# Mutating a minibinder against a soybean ribosomal protein

The target is the ribosomal protein S13/S15 N-terminal domain-containing protein from Glycine subgen. Soja.

Target sequence: MLHISGPEPKIPEDLYHLIKKAVSIRKHLERNKKDKDSKFRLILVDSRIYRLARYYNKTKKLLLVWV

Starting binder: DSLYKALARFLERAINRIKGAKSSEEIVRIGRNAYEKVLSAVMRAPSDAVEEIMEKALEEALEAKEKYPNDLDKLKEVFLEGLNAIKEVAQ

Every structure and outcome here comes from prediction, and no affinity has been measured.

## Step 1: M54D, L62I, E66K

Problem: The starting binder is our template. On its third helix, L62 packs against target F40, R41 and L44, while M54 and E66 graze target S47 and R41. Should we worry about M54D, L62I and E66K?

Solution: Yes, predicted binding worsens sharply, with no reliable pose. K66 may repel target R41, though any of the mutations could be responsible.

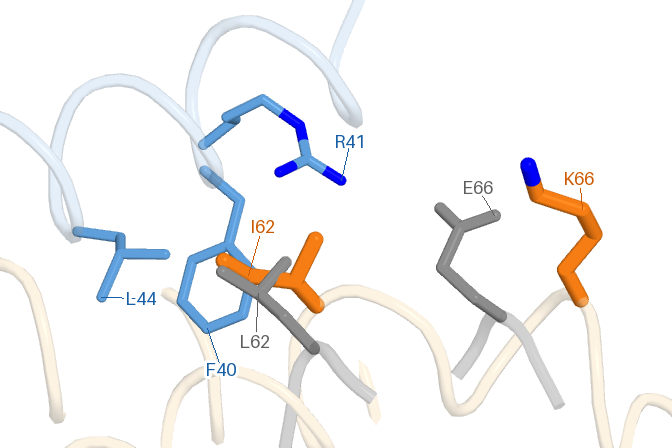
L62I and E66K near target F40, R41 and L44, with old side chains gray, new ones orange and target residues blue. In every panel, a dashed line is a polar contact in that particular model; the text counts only contacts that most of the models share.

## Step 2: V42I, E59D, K65S

Problem: Binder V42 contacts target Y50, while E59 and K65 form salt bridges with target R48 and D37. Suppose we introduce V42I, E59D and K65S. What happens?

Solution: Binding would probably weaken greatly, and no convincing complex emerges. The shorter side chains at 59 and 65 may fall short of their partners.

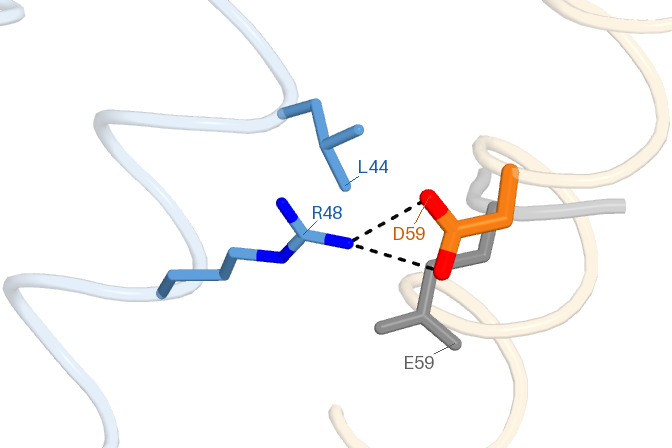
E59D beside target L44 and R48.

## Step 3: M43V, E52R, L58S

Problem: Binder M43 rests on target Y50, E52 brushes target R51, and L58 lies against target F40, I43 and L44. Do M43V, E52R and L58S gain affinity?

Solution: No, predicted affinity falls steeply, leaving the pose uncertain. Serine plausibly covers that hydrophobic patch poorly, and R52 brings positive charge toward a target arginine.

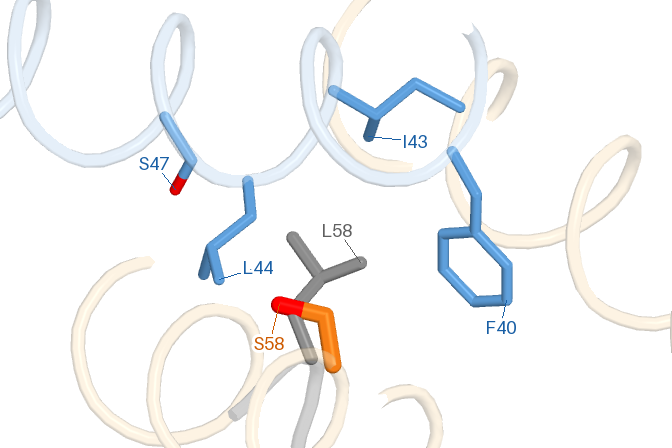
L58S with target F40, I43, L44 and S47.

## Step 4: E36K, D48T, E55S

Problem: Binder E36 skims target K39 and I43. D48 pairs with target R54 and K58, and E55 with target R48 and R51. Tighter or looser after E36K, D48T and E55S?

Solution: Much looser, the prediction says, with no dependable pose. Removing acids that face a basic surface probably costs attraction.

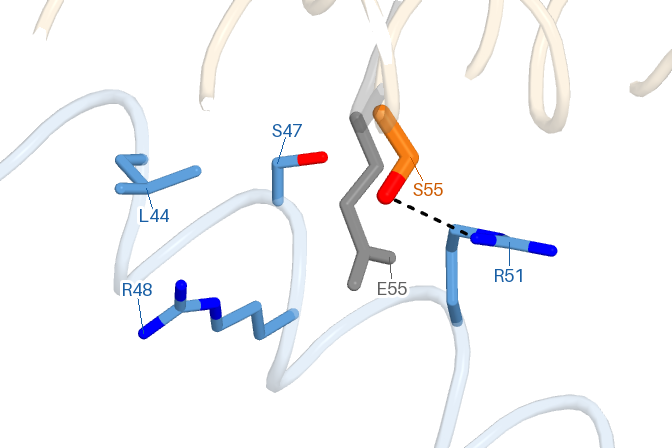
E55S among target L44, S47, R48 and R51.

## Step 5: E52D, M54Q, L62V

Problem: Binder E52 and M54 hardly reach the target, whereas L62 sits against its F40, R41 and L44. Would you say E52D, M54Q and L62V bind more tightly or more loosely than the template?

Solution: Neither; predicted binding is similar, so the template stays. D52 gains a salt bridge to target R51 while V62 loses target R41, changes that may offset each other.

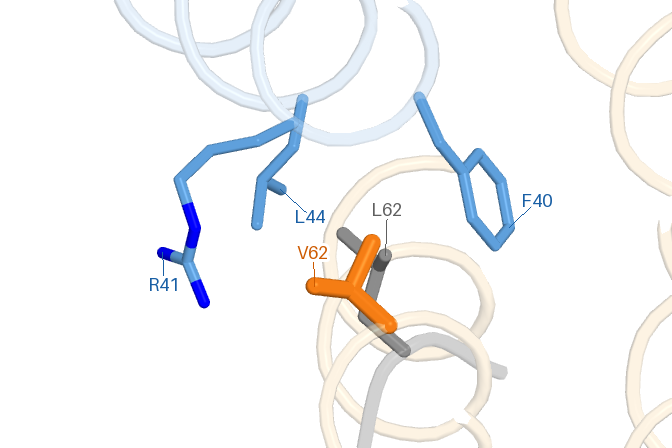
L62V facing target F40, R41 and L44.

## Step 6: M54S, E55T, E66W

Problem: Binder E55 bridges target R48 and R51, while M54 and E66 touch the target only lightly. Might M54S, E55T and E66W damage binding?

Solution: Yes, it is predicted to worsen. T55 hydrogen-bonds to target S47, seemingly a poor trade for the salt bridges, and neither S54 nor W66 holds a steady contact.

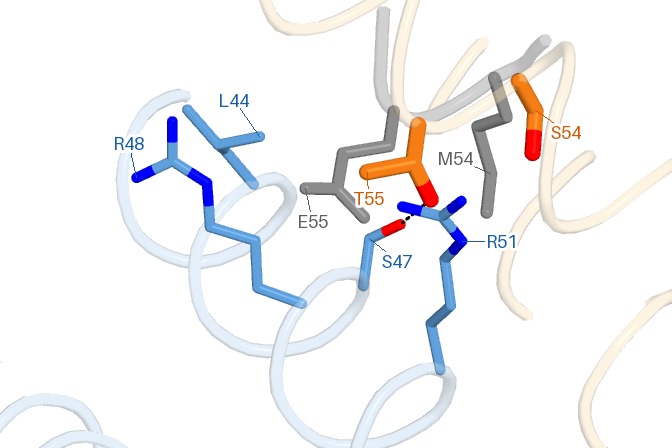
E55T and M54S near target L44, S47, R48 and R51.

## Step 7: E36Y, P46D, E55L

Problem: Binder P46, in a loop, leans on target R54, E36 is peripheral, and E55 pairs with target arginines. What would E36Y, P46D and E55L do?

Solution: They would probably weaken binding badly, and the pose is unresolved. Leucine cannot form salt bridges, and losing proline may loosen the loop.

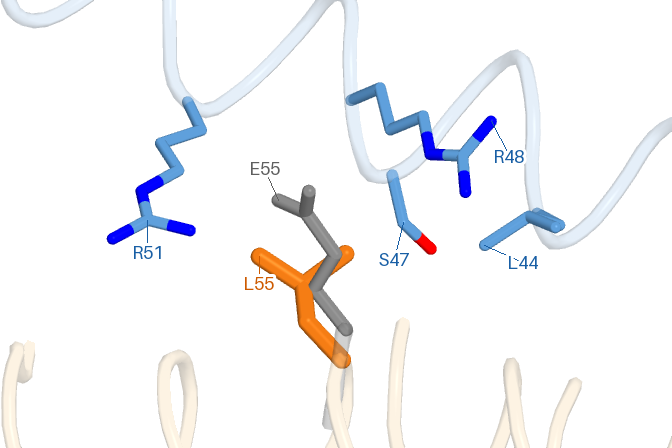
E55L with target L44, S47, R48 and R51.

## Step 8: E55W, A61W, K65F

Problem: Binder A61 just reaches target F40, while E55 and K65 pair with target charges. Are E55W, A61W and K65F affinity-raising mutations?

Solution: No, computed affinity drops heavily, without a trustworthy pose. The rings cannot replace charge pairs and may crowd the interface.

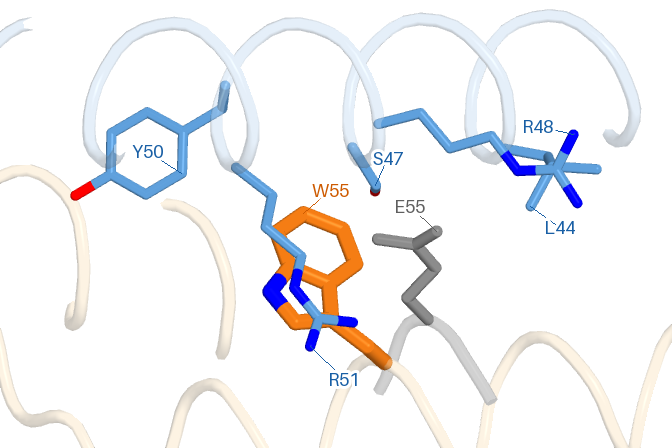
E55W amid target L44, S47, R48, Y50 and R51.

## Step 9: R32Y, Y35V, E51V

Problem: On the binder's second helix, R32 and Y35 touch target F40, with R32 close to the similarly charged target K36. Binder E51 lies along target Y50 and R51 and pairs with target R54. Tighter or looser with R32Y, Y35V and E51V?

Solution: Far looser in the prediction, with no credible complex. Any relief of repulsion is perhaps outweighed by losing the ring at 35 or the contacts at 51.

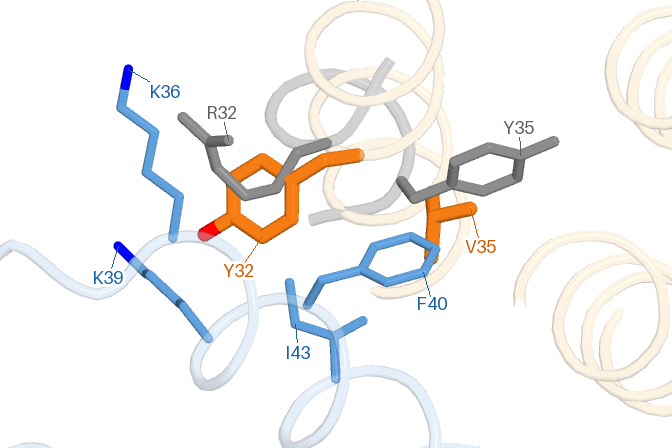
R32Y and Y35V near target K36, K39, F40 and I43.

## Step 10: V42M, E51D, K65Q

Problem: Binder V42 packs against target Y50 and hydrogen-bonds to it through the backbone. E51 and K65 pair with target R54 and D37. Can you tell whether V42M, E51D and K65Q bind more tightly than the template?

Solution: More loosely, as modelled. M42 leaves target Y50, D51 keeps its salt bridge but loses its packing, and Q65 offers target D37 only a hydrogen bond. These losses may add up.

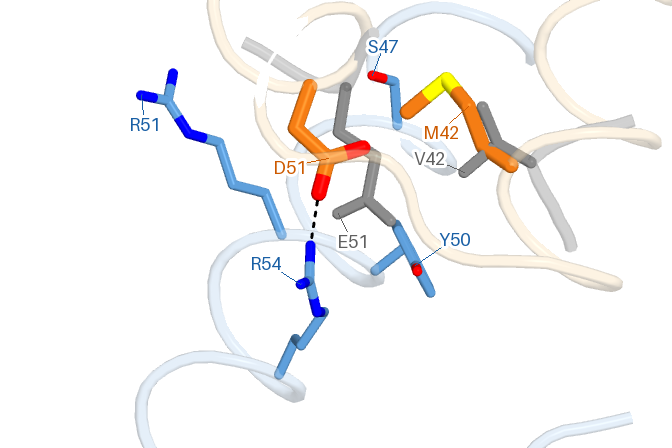
E51D and V42M with target S47, Y50, R51 and R54.

## Step 11: M43F, E52Y, M54V

Problem: Binder M43 meets target Y50, while E52 and M54 graze target R51 and S47. Are M43F, E52Y and M54V cause for concern?

Solution: Yes, predicted binding deteriorates severely, and no firm pose is found. The modest old contacts do not explain so large a loss.

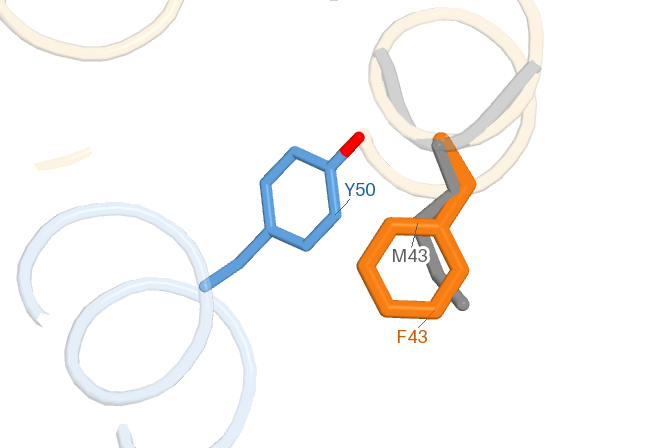
M43F beside target Y50, with the variant laid onto the template's pose.

## Step 12: M54L, L62V, F79L

Problem: Binder L62 and the fourth helix's F79 both touch target F40, while M54 skims target S47. Suppose we make M54L, L62V and F79L. What follows?

Solution: Probably little change, and we keep the template. V62 retains the old partners and L79 loses steady contact. Binder A61 now packs against target F40, perhaps compensating.

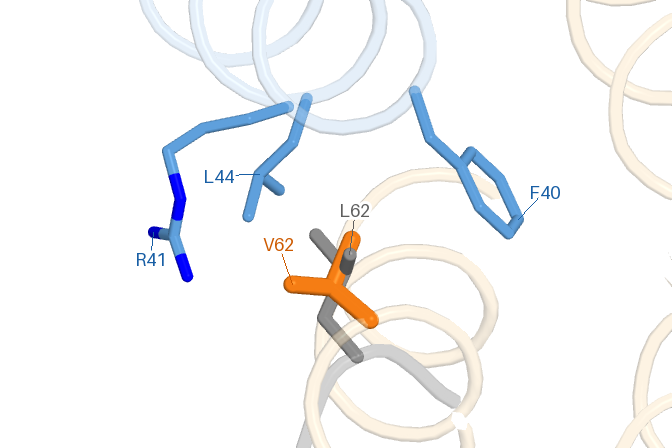
L62V against target F40, R41 and L44.

## Step 13: E36I, V42I, L58M

Problem: Binder E36 brushes target K39 and I43, V42 meets target Y50, and L58 covers target F40, I43 and L44. Do E36I, V42I and L58M raise affinity?

Solution: No, predicted affinity is much lower. I36 packs on target I43, I42 still touches target Y50, and M58 keeps leucine's partners. Salt bridges rearrange, with target R48 losing binder E55, but the contacts hardly account for such a drop.

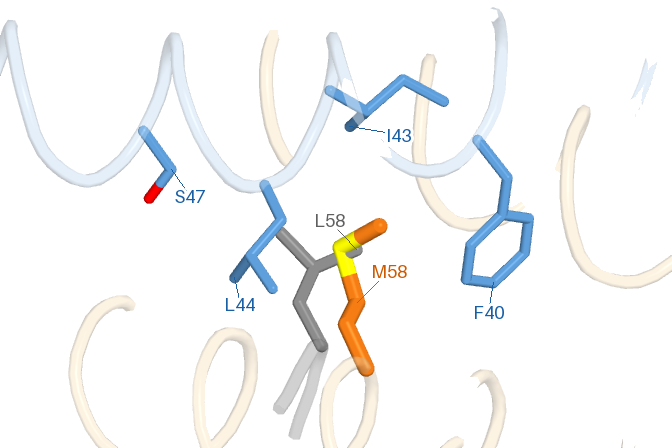
L58M with target F40, I43, L44 and S47.

## Step 14: R32L, Y35F, L39K

Problem: Binder R32 lies against target K36 and F40, Y35 against target F40, and L39 against target I43 and S47. Tighter or looser after R32L, Y35F and L39K?

Solution: Tighter, by prediction, and this becomes the template. L32 packs against target K36, K39 and F40 without the charge conflict, and F35 stays on target F40. Binder K39 keeps target I43 and forms a salt bridge with target D46. Better charge matching plausibly outweighs binder V42's lost contact with target Y50.

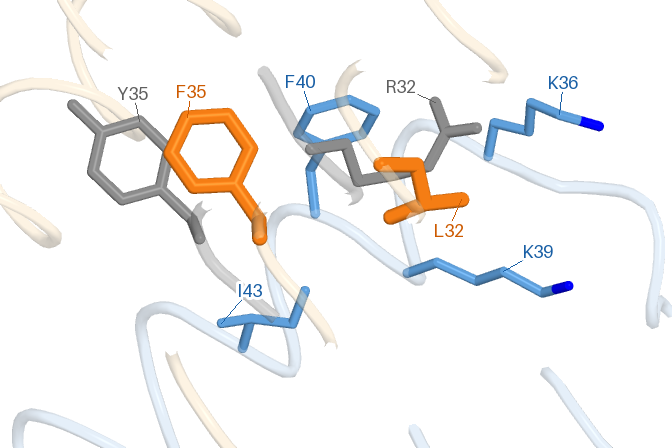
R32L and Y35F beside target K36, K39, F40 and I43.

## Step 15: E52D, L62I, K65R

Problem: In this template, E52 grazes target R51, L62 touches target F40 and R41, and K65 pairs with target D37. Would you expect E52D, L62I and K65R to bind more tightly or more loosely?

Solution: More tightly, as computed, so all three join the template. D52 pairs with target R51, I62 keeps its partners, and R65 adds packing to its salt bridge. Binder E51 and E66 gain bridges to target R51 and R41. The richer charge network may explain the gain, but E52D and L62I appeared earlier without one, so no mutation earns sole credit.

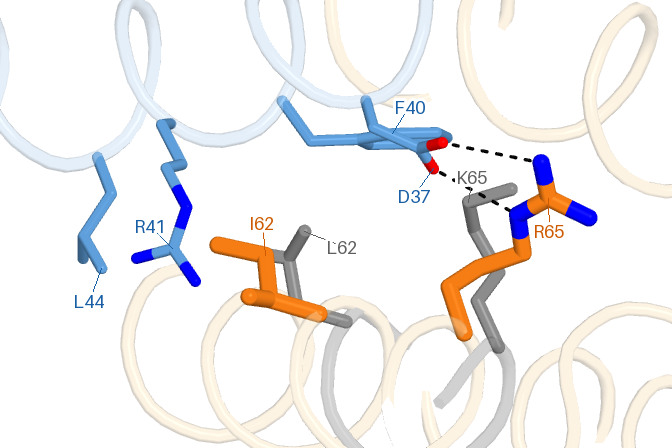
L62I and K65R near target D37, F40, R41 and L44.

## Step 16: F35Y, E36A, E51S

Problem: Binder F35 rests on target F40, E36 skims target I43, and E51 bridges target R51 and R54. Should F35Y, E36A and E51S worry us?

Solution: No, they seem to leave predicted binding alone, and the template stands. Y35 still meets target F40, suggesting either ring serves. S51 loses the salt bridges but still packs against target R51, whose charge neighboring binder acids may satisfy.

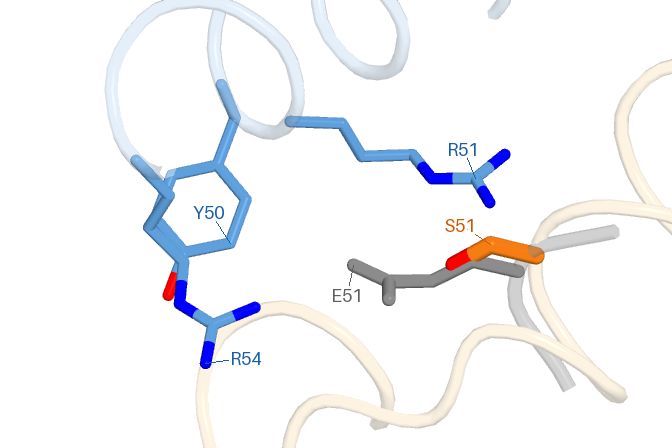
E51S with target Y50, R51 and R54.

## Step 17: G20A, E36R, K39L

Problem: Binder G20, on the first helix, has no steady target contact. E36 grazes target I43, and binder K39 pairs with target D46. What if we introduce G20A, E36R and K39L?

Solution: Binding would probably change little, so the template remains. R36 packs on target I43 but approaches the positive target K39, and L39 touches target I43 and S47. The bridge to target D46 appears dispensable here.

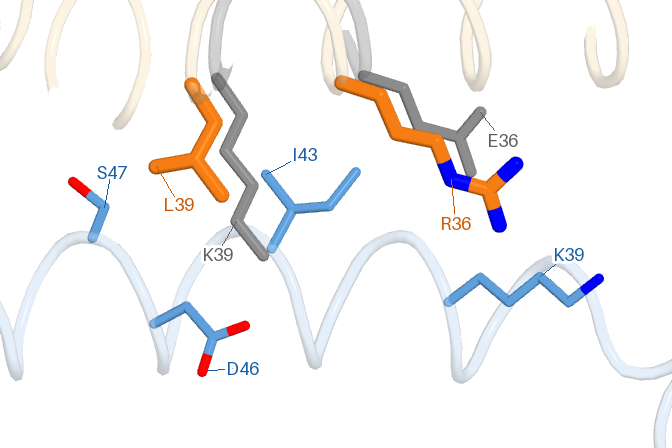
K39L and E36R near target K39, I43, D46 and S47.

## Step 18: E36Q, K39V, E51Q

Problem: Binder E36 brushes target I43, binder K39 contacts target I43 and D46, and E51 bridges target R51 and R54. Do E36Q, K39V and E51Q gain affinity?

Solution: No, predicted affinity falls. Q36 and V39 pack on target I43, and Q51 hydrogen-bonds to target S47 and R51. Salt bridges vanish at binder positions 39, 48 and 51, and since smaller losses were tolerated, the combination may be what hurts.

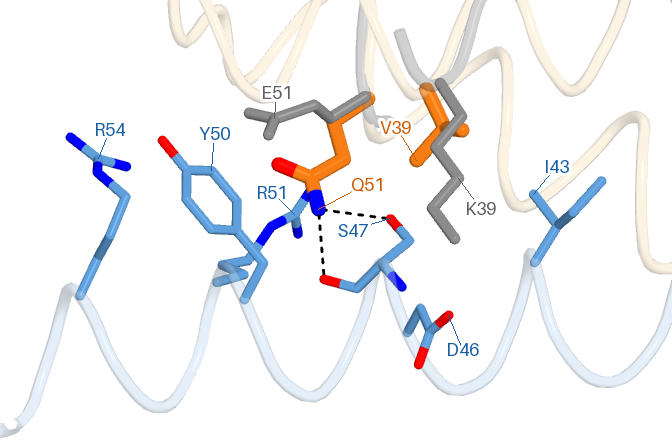
E51Q and K39V with target I43, D46, S47, Y50, R51 and R54.

## What this target wants

The best design comes from step 15 and carries R32L, Y35F, L39K, E52D, L62I and K65R. It is predicted to bind far better than the start, with a confidently modelled interface.

Final binder: DSLYKALARFLERAINRIKGAKSSEEIVRIGLNAFEKVKSAVMRAPSDAVEDIMEKALEEAIEAREKYPNDLDKLKEVFLEGLNAIKEVAQ

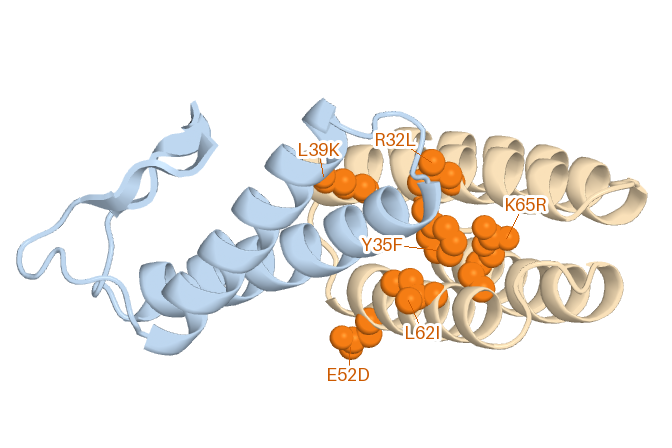
The final complex, with the target pale blue, the binder pale orange and side chains that differ from the start as orange spheres.

The predictions favor hydrophobic cover over target F40, I43 and L44: binder leucines at 32 and 58, an aromatic ring at 35 and an aliphatic side chain at 62, supported by V28 and F79. Lysine or leucine serves at binder position 39, while M43 and P46 rest on target Y50 and R54.

Around that patch, they favor matched charges. Binder D48, E51, D52, E55, E59 and E66 face target R41, R48, R51 and R54, and binder R65 meets target D37.

They disfavor stripping several salt bridges at once, and every variant replacing binder E55 or L58 fares worse. A positive charge at binder position 32 also looks worth avoiding. Since mutations always come in groups, these preferences remain inferences.